A leucine in a loop of the bacterial 5'-nucleotidase SurE played a double part in the site examined here, offering its side chain for packing and its backbone for hydrogen bonding to a nanobody (VHH). All structures and effects on binding were predictions, obtained by evaluating modelled interfaces, and none was measured.

Target sequence: MKIILTNDDGFDHPGIKALFKELHDKHEVFLIGPDQNRSGFSSAITFLTPLRHKKYADNIYSLNGTPVDCVKVARNMLCPFEPEIVVSGINPGPNLGSDAILSGTVGAALDGRNLKYPSIAVSVASFEINDFSFAAKFVAKVLDNLDNLEIENFQILNINVPDHNEFPNPEIKITKTFLNEEEGEKNLDVSDRKNLEDGFISISPIKIDMHSNSQQQVVADWAKNL

Starting nanobody sequence: QVQLQESGGGLVQAGGSLRLSCTTSGFTSSTKFISWFRQAPGEEREFVGAIAVISGRTAYADSVEGRFTISRDNAKNTFYLQMNSLKTEDTAVYYCARWSNDILVFNPDNPGLVWGQGTQVTVSS

Folding the sequences together gives this model.
């Protein structure tokens, strides 16, 4: 595969290094990440201020921008190949439920939503983990099997991996990322939060779908009296 | 092809004002931003400010904020840099640049970035 590899923790963070080590022998990998931690930037881009990149190798760069800036700069200028997927991570700490829309890790993957393969955001359920190799090997396994996945356009996979030290052989659950936390609490069996807490690898297909078809007529009827 | 030509440079006393023009030819709907940079001898090009072509929003470097203003002639493909309260450290060659990217990436090999030829501004004490 032809991969843009990024994160929101910084281009030299152990999480992204573990992904690079695992993926670069089998895949064409272009690593570009922020020059400092950019957690909580969601899908933000840098507007009206010039970005500067720094080259560390032909396929390794830093950028003084957001995670989404990194993906856009790679896709539009720096990447020497046509990227097929964005892989964003590995984030120390989960990105679940309503928190997913605030995440730069998820936001970077969402910028790759129109590529050949569903882009991937990957996080580990521990803020204090030092060894990302388990999650990196899992991502490599996912990539090896993506050709068998027939998924609609504009999808990404939001992957949350439990702490390997607590759950050494986690099984996989396909989950829902509930932006409305009350709905997640009513649907614990498919909740990304609950299943990750129970020691499963949580994989949620997510998309950006901003139009509300069901409410269009409601708004139209209300507007008749404006 | 997009081409840019700066004009309006010259010699001015400190505290004075000067207006630079950037005339674009071959303007296309792909143009996202127009920006100004400046370069003093022996230094790298320094960002001065930018304007988003469609929205008209502007941003400026801290060193010129409140003194410099970027505007557009609505009827023409001309952009202006109004420079007020000029200081001797504002002495430089001023360049306008066109960007077709959604973000401003400072890289000489960026195909979406087109530079003008530059105009000299000299501020005397």
């Amino acid at each position: 595969m032809k991969i843009i590899l990024t994160n929101d923790d910084g281009f030299d963070h152990p999480g992204i290094k573990a992904l690079f080590k695992e993926l670069h022998d089998k895949h064409e990998v272009f690593l570009i990440g922020p020059d400092q931690n950019r957690s909580g930037f969601s899908s933000a881009i840098t507007f009206l201020t010039p970005l500067r990149h720094k080259k560390y190798a032909d396929n390794i760069y830093s950028l003084n921008g957001t995670p989404v800036d990194c993906v856009k700069v790679a896709r539009n200028m720096l990447c020497p190949f046509e990227p097929e997927i964005v892989v964003s991570g590995i984030n120390p700490g989960p990105n679940l439920g309503s928190d997913a829309i605030l995440s730069g890790t998820v936001g970077a993957a969402l910028d790759g939503r129109n590529l050949k393969y569903p882009s991937i955001a990957v996080s580990v359920a521990s803020f204090e983990i030092n060894d990302f190799s388990f999650a990196a090997k899992f991502v490599a396994k996912v990539l090896d099997n993506l050709d068998n996945l027939e998924i609609e356009n504009f999808q990404i996979l939001n992957i949350n991996v439990p702490d390997h030290n607590e759950f050494p052989n986690p099984e996989i659950k396909i989950t829902k990322t509930f932006l409305n936390e009350e709905e997640g609490e009513k649907n614990l069996d498919v909740s990304d939060r609950k299943n990750l807490e129970d020691g499963f690898i949580s994989i949620s297909p997510i998309k950006i779908d901003m139009h509300s078809n069901s409410q269009q007529q409601v708004v139209a009827d209300w507007a008749k009296n404006l | 092809q997009v081409q840019l030509q700066e004009s309006g440079g010259g010699l001015v006393q400190a505290g004075g004002s000067l207006r630079l023009s950037c005339t674009t030819s071959g303007f296309t709907s792909s143009t996202k931003f127009i920006s100004w940079f400046r370069q003093a001898p022996g230094e790298e090009r320094e960002f001065v400010g930018a304007i988003a072509v469609i929205s008209g929003r502007t941003a400026y470097a801290d060193s010129v904020e409140g003194r410099f203003t970027i505007s557009r002639d609505n009827a023409k493909n001309t952009f202006y840099l109004q420079m007020n309260s000029l200081k001797t450290e504002d002495t430089a060659v001023y360049y306008c640049a066109r960007w077709s990217n959604d973000i401003l990436v400072f890289n000489p090999d960026n195909p979406g970035l087109v530079w003008g030829q530059g105009t000299q501004v000299t501020v005397s004490s």

Residues were numbered sequentially along each chain, without an antibody numbering scheme. The leucine, target L51, formed backbone hydrogen bonds with L104 and F106 in the binder's CDR3, which also reached target D69 and V73 in a helix, H53 in a strand and M77 in a loop. Binder residues from CDR1 and CDR2 gathered around target F47 and L48, while the binder's framework residues F37 and F47 rested against target P50. Each trial made a substitution in the incumbent, the best design up to that point, and was judged against it.

## Trial 1: position 101

Substituting N to H at position 101, in CDR3, left predicted binding essentially unchanged. The asparagine had no consistent partner, whereas the histidine lay against target N76 and M77. Elsewhere, binder F37 lost contact with target P50, and binder N107 with target M77. The gains and losses may have cancelled, and the starting design remained the incumbent.

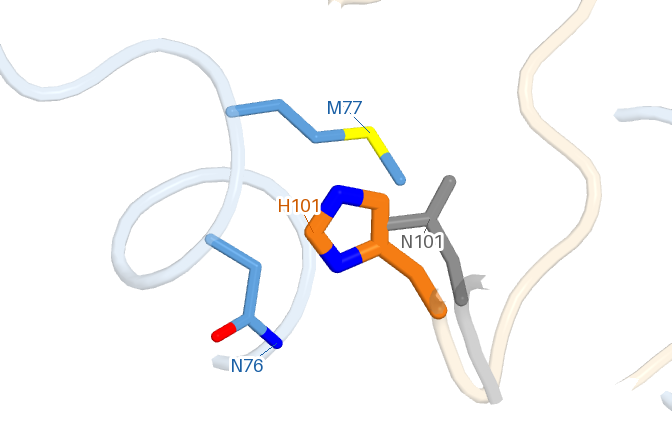
N to H at position 101, with the old side chain in gray, the new one in orange and target N76 and M77 in blue. Each close-up shows one of several predicted models, with close polar atoms joined by dashes; some don't hold up in repeat predictions, and the text doesn't count them.

## Trial 2: position 105

Predicted affinity fell with V to L at position 105 of CDR3. The valine had nestled against the hydrophobic side chains of target V73 and M77, but the leucine variant could not be placed reliably, so its contacts offered no explanation. One possibility was that the space suited a compact side chain and had little room for an extra carbon. Valine was retained.

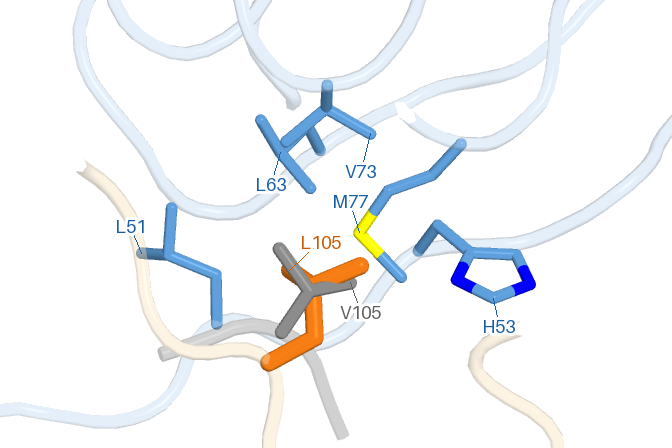
V to L at position 105, shown with target L51, H53, V73 and M77.

## Trial 3: position 103

With I to L at position 103, also in CDR3, predicted affinity rose. Both isomers touched target I45, L51 and D69, but leucine met K72 where isoleucine had met V73, and the neighbouring binder L104 lost its contact with target P50. Moving the branch one carbon farther from the backbone may have given a better fit between the target's loop and helix at the same volume. The L103 variant became the incumbent.

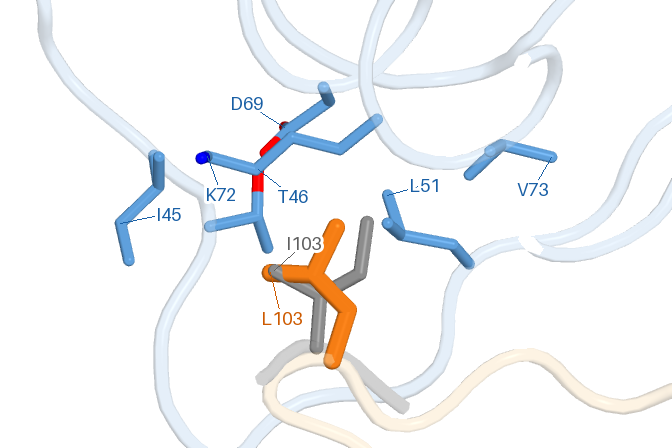
I to L at position 103, among target I45, L51, D69, K72 and V73.

## Trial 4: position 107

Predicted binding was improved by N to D at position 107. This CDR3 residue kept its hydrogen bond to target H53 and, in this model, ceased to touch M77, so added packing did not account for the gain. A carboxylate can be a stronger hydrogen-bond acceptor than an amide, especially if the histidine carries some positive charge, and this was a plausible cause. D107 was carried forward alongside L103.

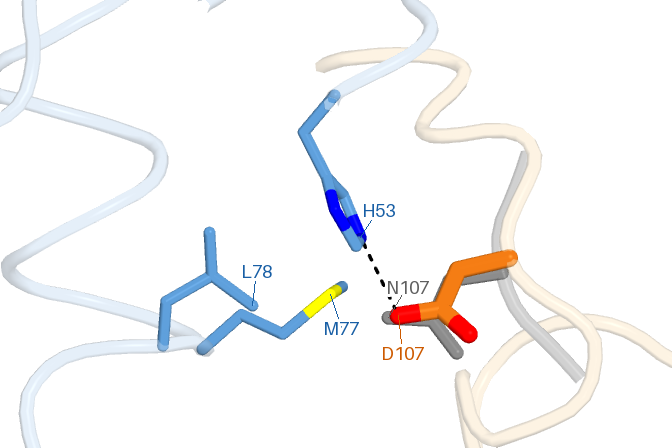
N to D at position 107, beside target H53, M77 and L78.

## Trial 5: position 57

In CDR2, R to T at position 57 made no appreciable difference to predicted affinity. Arginine had leaned on target F47, and the much shorter threonine touched both F47 and L48. Neither the length nor the charge of arginine therefore seemed necessary beside this hydrophobic patch. The additional contact brought no clear benefit, however, and the incumbent kept R57.

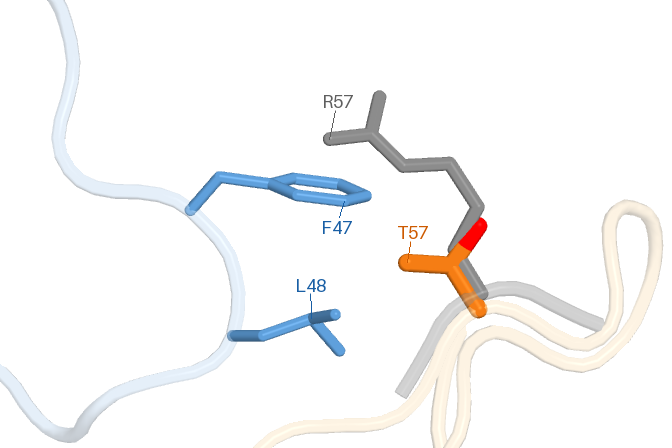
R to T at position 57, with target F47 and L48.

## Trial 6: position 105

The substitution V to W at position 105 sharply reduced predicted binding. In the incumbent, valine touched only target M77, while tryptophan spread across V73, M77 and L78 and formed a hydrogen bond to H53. The surroundings shifted as well: binder P111 replaced N110 against target M77, and the binder's framework F47 parted from target T49.

The large ring may have made its contacts only by displacing CDR3 from a more favorable arrangement. Together with the leucine result, this suggested a size limit at position 105 that extra contacts could not offset. Valine stayed.

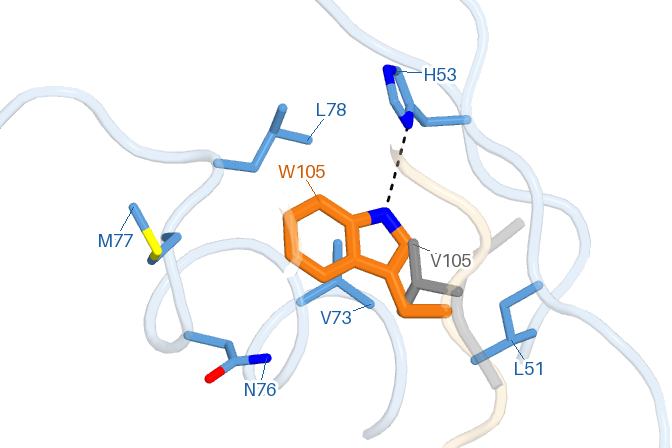
V to W at position 105, surrounded by target H53, V73, M77 and L78.

## Trial 7: position 104

Changing L to M at position 104 raised predicted affinity. Methionine preserved this CDR3 position's backbone hydrogen bond with target L51 and its packing against L48, and it also reached P50, which the leucine had ceased to touch in trial 3. An unbranched, flexible side chain probably followed the nonpolar surface of the target loop more closely. M104 joined L103 and D107 in the incumbent.

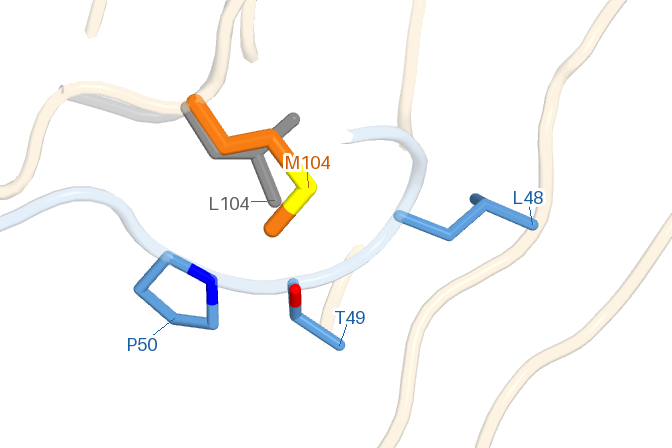
L to M at position 104, alongside target L48, T49 and P50.

## Trial 8: position 103

Predicted binding was reduced by L to V at position 103. Valine still met target I45, L51 and K72 but no longer reached D69. A salt bridge appeared between binder D102 and target K72, and binder V105 touched target V73, yet these did not make up the difference. Contact with K72 was evidently insufficient by itself, and leucine, which was kept, probably owed its advantage to how it filled the space.

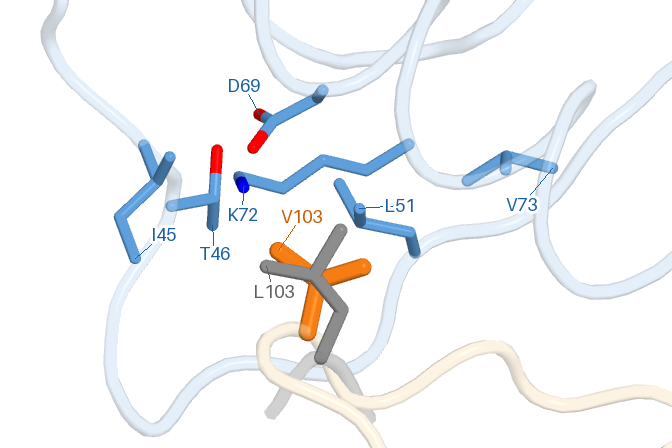
L to V at position 103, with target I45, L51, D69, K72 and V73.

## Trial 9: position 104

Predicted affinity fell steeply after M to E at position 104. Methionine had covered target L48 and P50 while its backbone bonded to L51, whereas the glutamate variant yielded no trustworthy binding geometry. The side chains are similar in length, so the likely difficulty was the cost of drawing a charge out of water onto a nonpolar surface. The incumbent retained methionine.

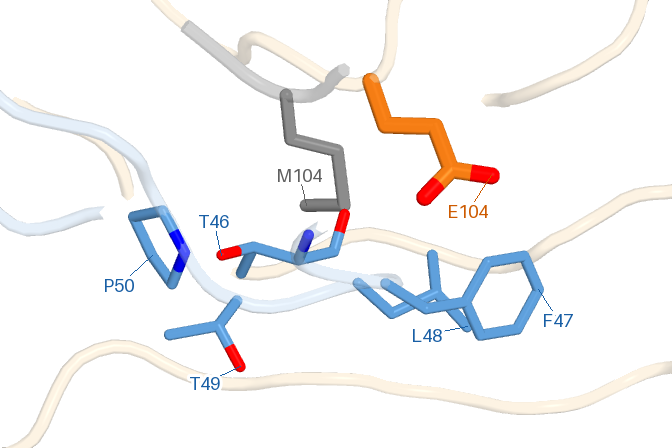
M to E at position 104, near target F47, L48, T49 and P50.

## Trial 10: position 103

The substitution L to R at position 103 lowered predicted affinity. Arginine formed a salt bridge with target D69 and stayed against L51, but gave up leucine's packing with I45 and K72. The ion pair apparently did not repay the loss of hydrophobic fit, and the positive charge of nearby target K72 may have counted against it too. L103 remained in place.

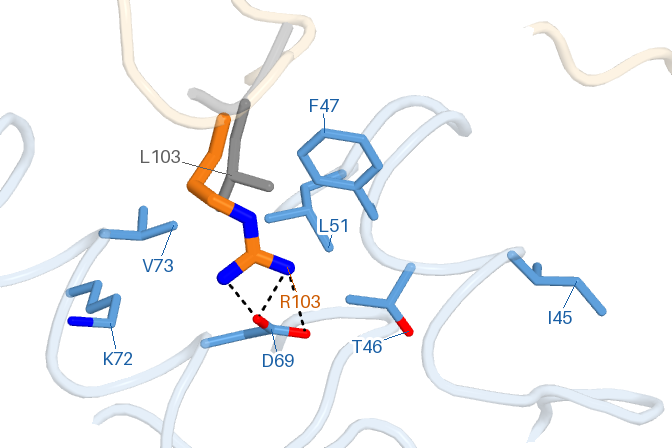
L to R at position 103, shown with target I45, L51, D69 and K72.

## Trial 11: position 58

Predicted binding held steady with T to P at position 58, in CDR2. Threonine and proline alike only grazed target L48, although the adjacent binder R57 lost its contact with target F47. The tolerance of so constrained a residue suggested that this position was peripheral and its backbone compatible with a proline ring. The substitution was not adopted.

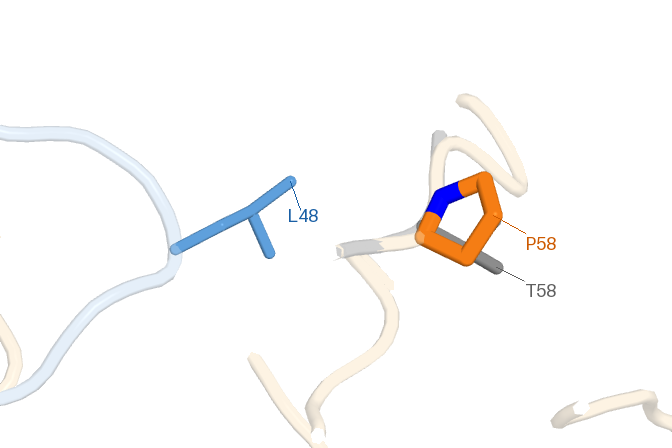
T to P at position 58, with target L48.

## Trial 12: position 106

After F to D at position 106, in CDR3, predicted affinity was about the same. The phenyl ring had lain against target R52, and aspartate exchanged that packing for a salt bridge to the same arginine. The backbone hydrogen bond with target L51 persisted. Such different side chains may have been interchangeable because each engaged R52 in its own way while the main chain held its position. The incumbent kept F106.

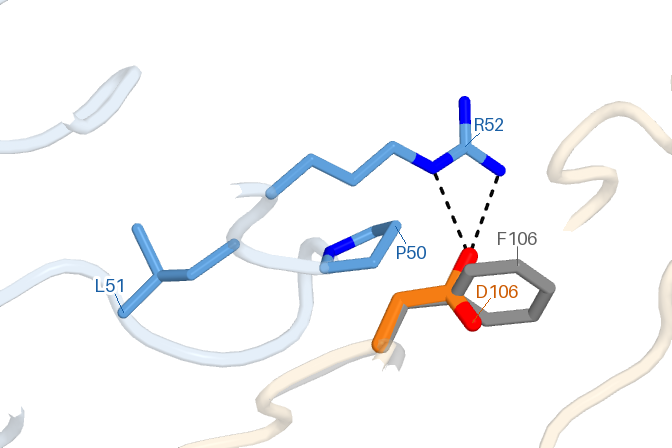
F to D at position 106, beside target P50, L51 and R52.

## Trial 13: position 50

A large fall in predicted affinity followed A to F at position 50 of the binder's CDR2. Alanine had scarcely reached target L48, and phenylalanine pressed against both F47 and L48 of the target. At the same time, binder F33 lost target L48, and binder A52 and R57 lost target F47. The new ring seemed to crowd out residues that already covered this patch, implying that alanine was useful for the room it left. A50 was retained.

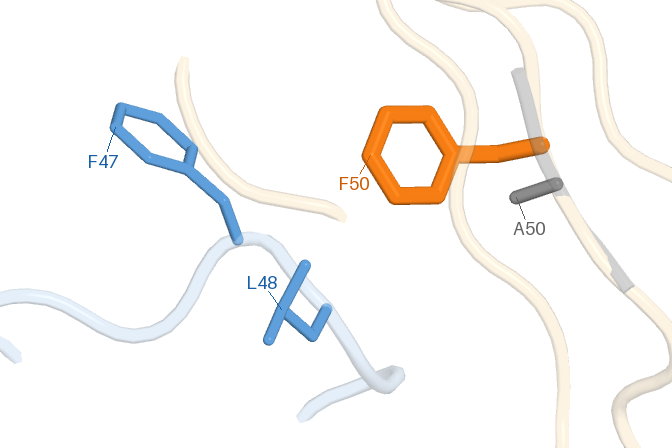
A to F at position 50, with target F47 and L48.

## Trial 14: position 110

Substituting N to T at position 110 had little effect on predicted binding. The CDR3 asparagine had rested against target M77, which threonine only brushed. That contact appeared to contribute little, perhaps because binder V105 also covered the methionine. The incumbent was left as it was.

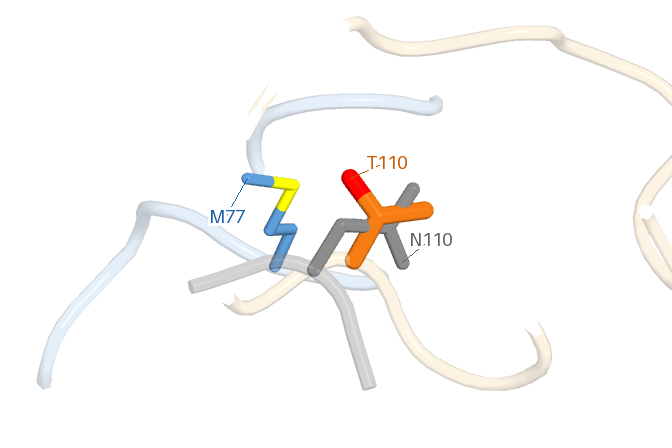
N to T at position 110, next to target M77.

## Trial 15: position 33

In CDR1, F to Y at position 33 left predicted affinity roughly level. Tyrosine lay against target F47 and L48 as phenylalanine had, although binder A52 no longer touched target F47. The shared aromatic ring presumably supplied the packing, and the added hydroxyl showed no hydrogen bond to the target. Phenylalanine was kept.

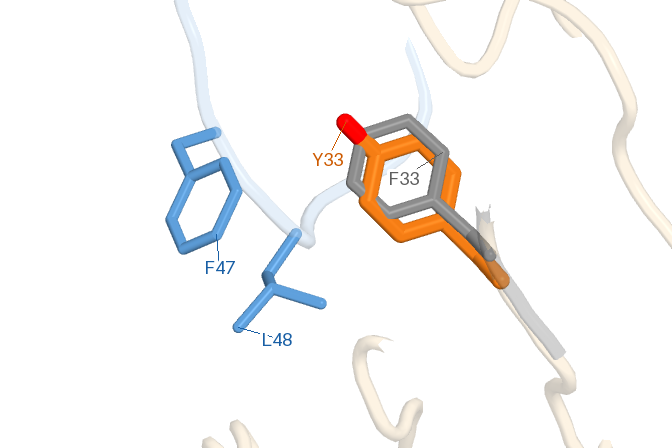
F to Y at position 33, alongside target F47 and L48.

## Trial 16: position 106

Predicted binding was effectively unchanged by F to E at position 106. Glutamate maintained both the backbone hydrogen bond with target L51 and the packing against R52, and added a salt bridge to that arginine, while binder L103 lost touch with target D69. As with aspartate, pairing charges gave no net advantage, possibly because the attraction was offset by lost interactions with water. F106 again stayed.

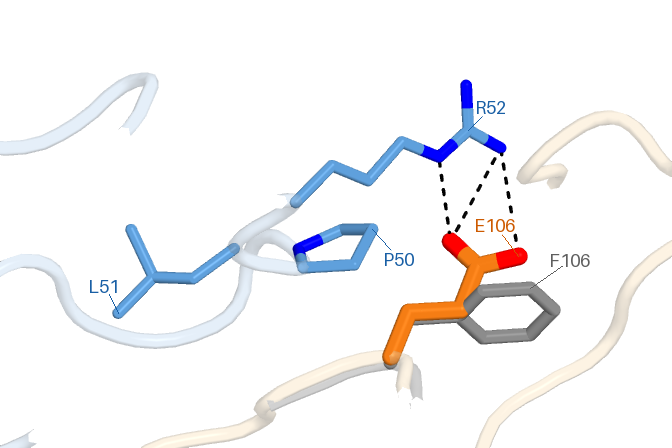
F to E at position 106, with target P50, L51 and R52.

## Trial 17: position 106

With F to P at position 106, predicted binding was greatly reduced. Phenylalanine had bonded through its backbone to target L51 and lain against R52, but no dependable arrangement emerged for the proline variant. Loss of the aromatic ring was an unlikely cause, since aspartate and glutamate had been tolerated. Proline lacks an amide hydrogen and restricts the main chain, so it probably disrupted the backbone pairing that the other residues had all preserved. It was not carried forward.

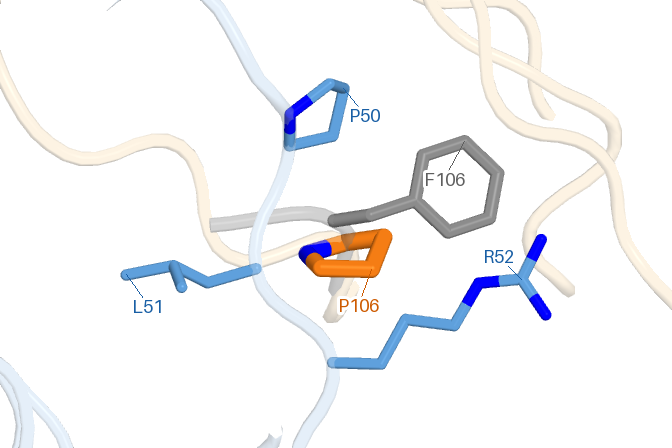
F to P at position 106, shown with target P50, L51 and R52.

## The resulting design and the preferences of the site

The best design overall was the incumbent established in trial 7, which combined I to L at position 103, L to M at position 104 and N to D at position 107. Its predicted binding was much improved over the start, and its interface was modelled with moderate confidence.

Final nanobody sequence: QVQLQESGGGLVQAGGSLRLSCTTSGFTSSTKFISWFRQAPGEEREFVGAIAVISGRTAYADSVEGRFTISRDNAKNTFYLQMNSLKTEDTAVYYCARWSNDLMVFDPDNPGLVWGQGTQVTVSS

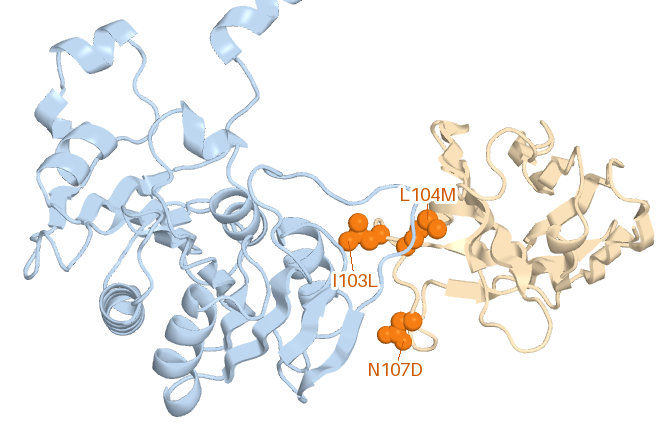
The whole final complex, with the target in pale blue, the binder in pale orange and the side chains that differ from the start as orange spheres.

The predictions favored a binder whose CDR3 residues 103 to 107 carried the interface, with the backbones of 104 and 106 hydrogen bonded to target L51. Position 103 was best served by leucine, set among target I45, L51, D69 and K72. Position 104 favored a flexible, nonpolar methionine over target L48 and P50, position 105 a compact valine beside target M77, and position 107 an aspartate facing target H53. Position 106 accepted an aromatic or acidic side chain next to target R52. Around target F47 and L48, either aromatic residue tried at binder position 33 sufficed, with a small residue preferred at 50, while 57, 58, 101 and 110 tolerated the substitutions tested.

The changes to avoid, on these predictions, were proline at 106, negative charge at 104, added bulk at 105 or 50, and a shorter or positively charged side chain at 103. New salt bridges and extra contacts did not by themselves raise predicted affinity. The modelled site favored side chains that matched the available space and polarity while leaving the backbone pairing intact.